# Design review: a minibinder for RPABC1

The target is subunit RPABC1 of DNA-directed RNA polymerases I, II, and III from *Schizosaccharomyces pombe*.

Target sequence: MSAEEKNIVRVFRAWKTAHQLVHDRGYGVSQAELDLTLDQFKAMHCGMGRNLDRTTLSFYAKPSNDSNKGTIYIEFAKEPSVGIKEMRTFVHTLGDHNHKTGILIYANSMTPSAAKIIATVTGQFTIETFQESDLIVNITHHELVPKHILLSPDEKKELLDRYKLRETQLPRIQLADPVARYLGLKRGEVVKIVRRSETSGRYNSYRICA

Starting binder: DEWEELRKKIKNILEYFKQTNPEIDTDLMKKYAAEIDSAEGFRLWYKKLKEEFKNDPKALSLAKFIFEETGEVYQ

All structures and binding effects here are computed predictions, not laboratory measurements.

## Round 1

The binder changes K to L at position 9 and F to L at position 65. K9, in helix 1, touches target S133 and I136; F65, in helix 4, lies against target V137, I139, H141 and H142.

This binder is predicted to outbind the start and becomes the working design. L9 keeps only target I136, and L65 only V137 and H142. An uncharged side chain may suit I136, but neither change is isolated.

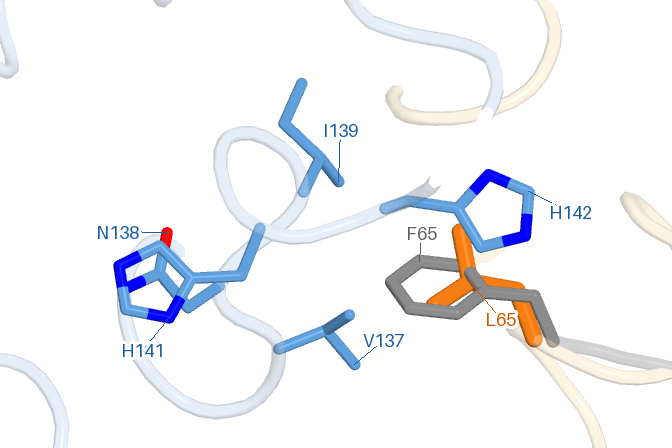
F to L at position 65 beside target V137, I139, H141 and H142, with the old side chain gray, the new orange and the target blue. Throughout, dashed lines are the polar contacts of just the one model drawn; the text goes by what most predictions agree on, which may be fewer bonds.

## Round 2

The changes are N to H at position 21, L to F at position 65 and Q to L at position 75. Loop residue N21 grazes target L144, L65 meets target V137 and H142, and Q75 has no lasting partner.

In the model, this variant performs better than the working design and replaces it. H21 rests on target L144, F65 regains target I139 and H141, and L75 brushes target M1. Fuller packing plausibly helps, though the changes share the credit.

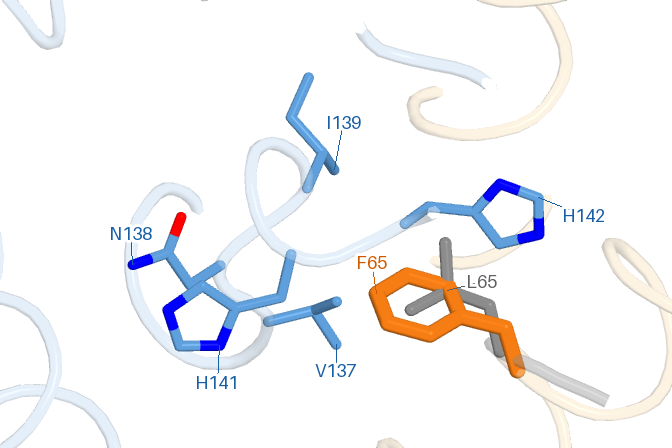
L to F at position 65, among target V137, I139, H141 and H142.

## Round 3

I to Q at position 13 accompanies Y to F at position 74. I13 sits against target V137 and I139, while Y74 skims target K6, R10 and I136.

The interface is expected to become weaker, so neither is kept. Q13 loses target I139, and F74 only grazes target K6. A polar amide probably suits the hydrophobic surface poorly, although position 74 may contribute.

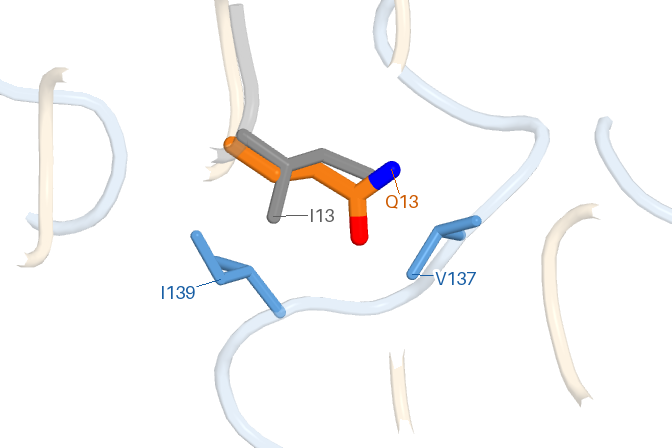
I to Q at position 13, facing target V137 and I139.

## Round 4

This round combines E to Y at position 2, Y to V at position 16 and F to T at position 65. E2 forms a salt bridge with target K6, Y16 covers target I139, P178 and V179, and F65 spans target V137, I139, H141 and H142.

Predicted binding deteriorates sharply, and the working design stands. Y2 hydrogen-bonds to target K6, but V16 reaches only target P178 and T65 only target H142. Binder S61 and L62 also lose their hydrogen bonds to H142. Shrinking both aromatics likely leaves the central interface underfilled.

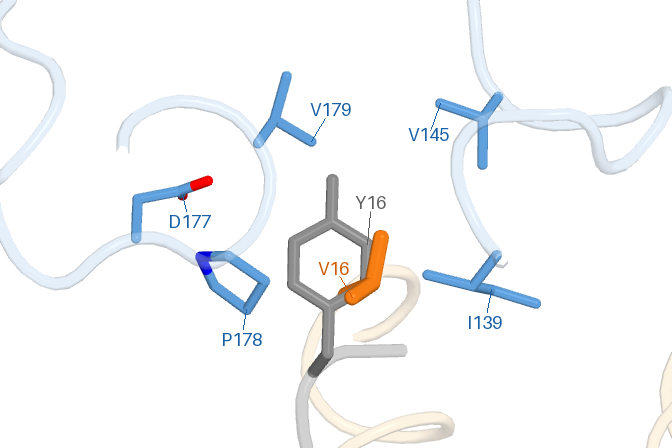
Y to V at position 16, near target I139, P178 and V179.

## Round 5

The changes are E to W at position 2 and K to V at position 58. E2 pairs with target K6, and K58 leans on target L144.

The resulting binder is predicted to roughly match the working design and is not adopted. W2 and V58 touch the same partners, suggesting that the salt bridge to target K6 is dispensable.

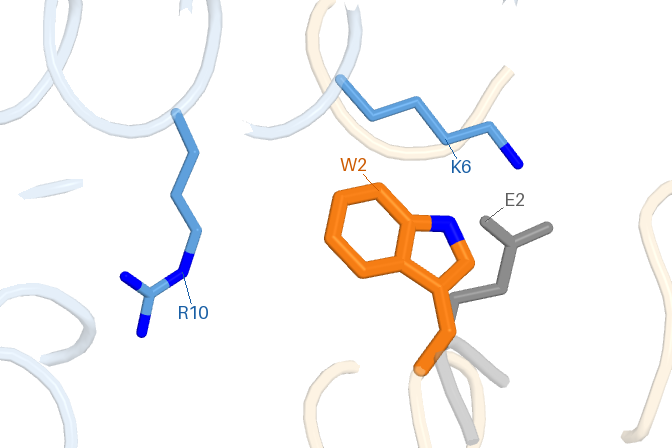
E to W at position 2, beside target K6 and R10.

## Round 6

The binder takes E to W at both positions 5 and 69. E5 forms a salt bridge with target R10; E69 forms one with target R13 and touches V137.

In prediction, this variant performs far worse than the working design and is dropped. W5 lies on target R10, S133 and I136, and W69 on target R13 and V137. Binder L9 and I13 lose hydrophobic contacts, so the bulky rings may disturb neighboring packing as well as removing both charge pairs.

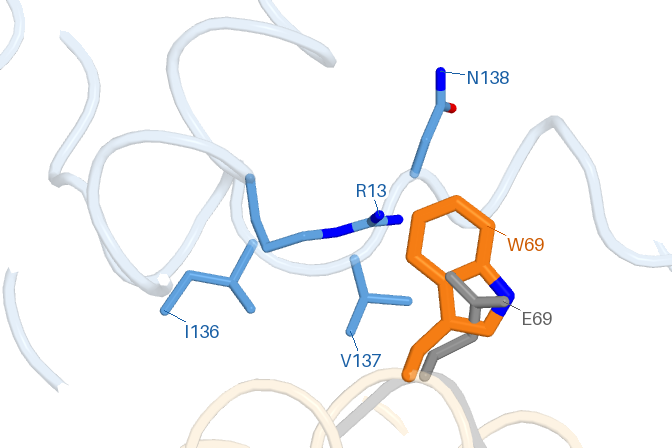
E to W at position 69, near target R13 and V137.

## Round 7

Helix 4 receives T to L at position 70 and E to P at position 72. T70 scarcely reaches target V137, while E72 forms a salt bridge with target R13.

The modelled interface becomes neither clearly stronger nor weaker, and neither change is kept. L70 settles on target V137, while P72 only skims target M1, V9 and R13. Added packing may offset the lost bridge, and proline may be tolerable this near the helix end.

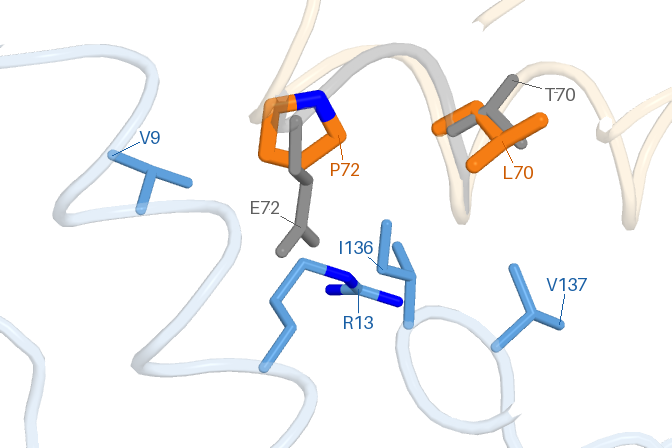
E to P at position 72 and T to L at position 70, with target V9, R13 and V137.

## Round 8

The sole change is E to Q at position 69. Besides its salt bridge, E69 has a backbone hydrogen bond with target R13 and touches target V137.

Computed binding remains comparable, so E69 stays. Q69 replaces the salt bridge with a hydrogen bond and preserves the rest, suggesting that charge here is optional.

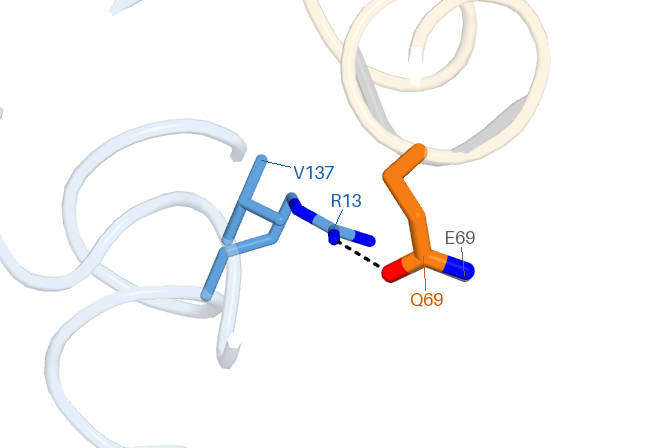
E to Q at position 69, beside target R13 and V137.

## Round 9

The change is E to F at position 5, where the glutamate pairs with target R10.

This binder is predicted to outbind the working design slightly and is carried forward. F5 lies across target R10, S133 and I136, while binder E2 switches its salt bridge from target K6 to R10. The ring probably adds packing while the arginine still has a partner.

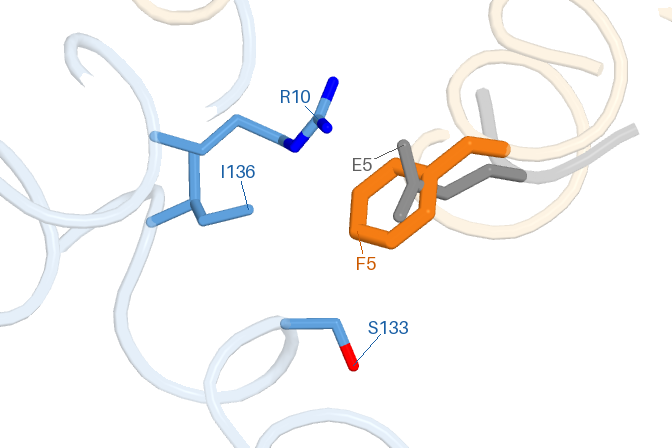
E to F at position 5, with target R10, S133 and I136.

## Round 10

Y to W at position 16 comes with S to D at position 61. Y16 touches target I139 and P178; S61 hydrogen-bonds to target H142 and E143.

The variant performs far worse than the working design in the model and is discarded. W16 adds contacts with target V145, D177 and V179, but D61 keeps only the backbone bond to H142 and puts a negative charge beside target E143. Repulsion is a likely cause, though the larger ring could also contribute.

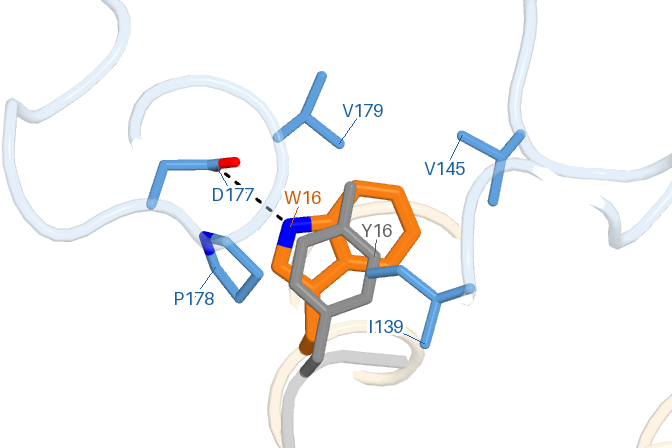
Y to W at position 16, among target I139, V145, D177, P178 and V179.

## Round 11

The changes are F to E at position 5 and L to I at position 9. F5 covers target R10, S133 and I136, whereas L9 touches only I136.

The interface is expected to become slightly stronger, and both changes are kept. E5 recovers its salt bridge to target R10, and I9 contacts both target S133 and I136. Since glutamate was slightly less favorable than phenylalanine earlier, isoleucine plausibly supplies the gain.

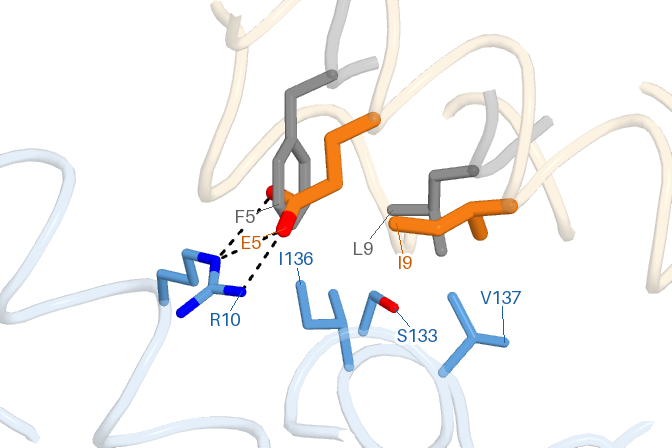
F to E at position 5 and L to I at position 9, with target R10, S133 and I136.

## Round 12

Next is E to S at position 69, where glutamate engages target R13 and V137.

Predicted binding remains comparable, and E69 is retained. S69 keeps target V137 but lets go of R13, while binder K8 gains a hydrogen bond to target S133. This salt bridge again appears nonessential.

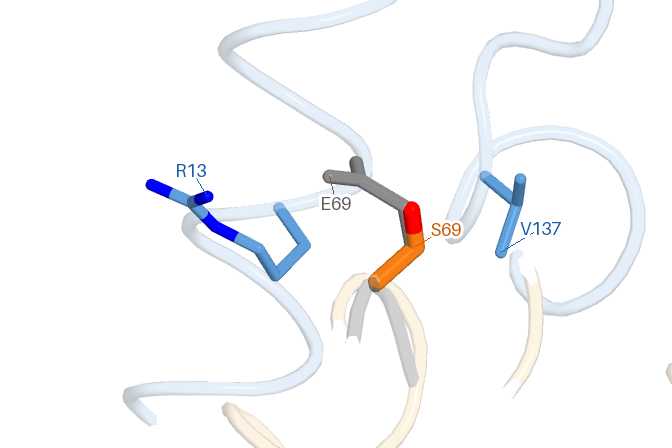
E to S at position 69, near target R13 and V137.

## Round 13

This round combines I to Q at position 9, Y to F at position 16 and T to F at position 70. I9 touches target S133 and I136, Y16 covers target I139, P178 and V179, and T70 grazes target V137.

This binder is predicted to underperform the working design and is set aside. Q9 hydrogen-bonds to target S133 and D134 but leaves I136. F16 adds target V145, and F70 meets target I136 and V137. Losing hydrophobic character at position 9 may cost, but the contacts do not single out a cause.

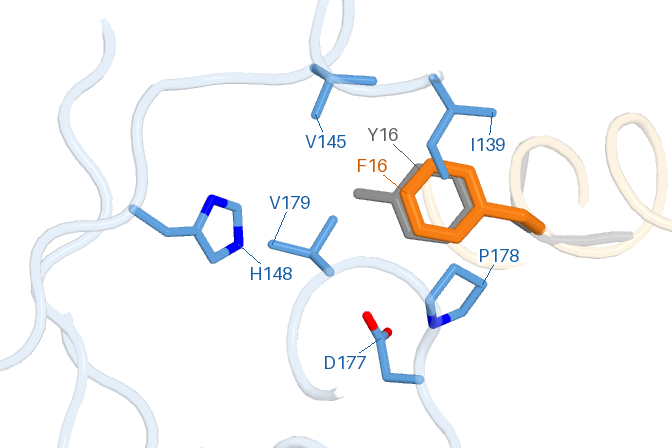
Y to F at position 16, beside target I139, V145, P178 and V179.

## Round 14

The change is T to Y at position 20, a helix 1 site with no consistent target contact.

The variant is predicted to perform on par with the working design and is not adopted. Y20 touches and hydrogen-bonds to target D177, perhaps only replacing bonds that the aspartate would make with water.

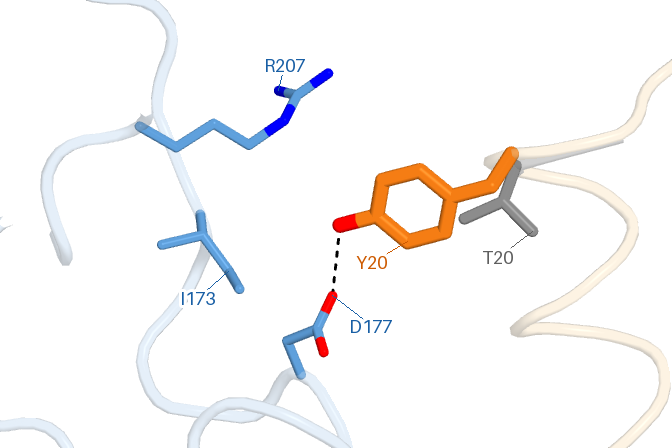
T to Y at position 20, near target I173, D177 and R207.

## What the target wants

The best design comes from round 11 and is predicted to bind far better than the start, with a confidently modelled interface. It differs from the start by I9, H21 and L75.

Final binder: DEWEELRKIIKNILEYFKQTHPEIDTDLMKKYAAEIDSAEGFRLWYKKLKEEFKNDPKALSLAKFIFEETGEVYL

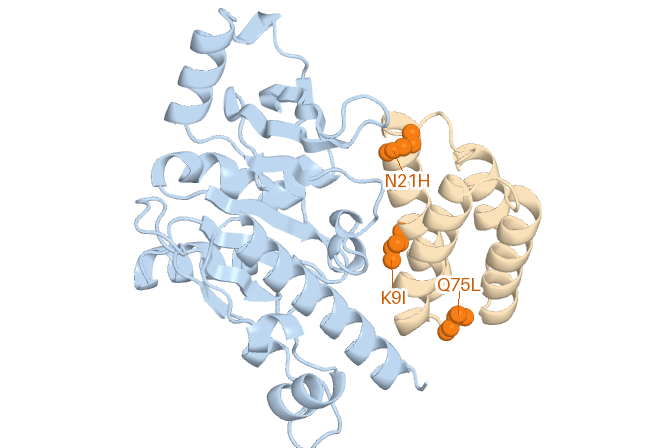
The final complex, with the target pale blue, the binder pale orange and side chains that differ from the start as orange spheres.

The predictions favor a hydrophobic center: binder I9 and I13 against target I136, V137 and I139, binder Y16 over target P178 and V179, and binder F65 against the target loop from V137 to H142. Beside it, they favor a neutral hydrogen-bonding residue, binder S61, at target H142 and E143, and accommodate binder H21 on target L144. Most of these preferences are inferred from combined changes.

Binder positions 2, 20, 58 and 72 appear more forgiving. Position 5 accepts glutamate or phenylalanine, and position 69 accepts glutamate, glutamine or serine.

The predictions argue against polar residues at binder positions 9 and 13, shrinking 16 and 65 together, tryptophans at both 5 and 69, and an acid next to target E143. Extra contacts alone do not ensure better predicted binding.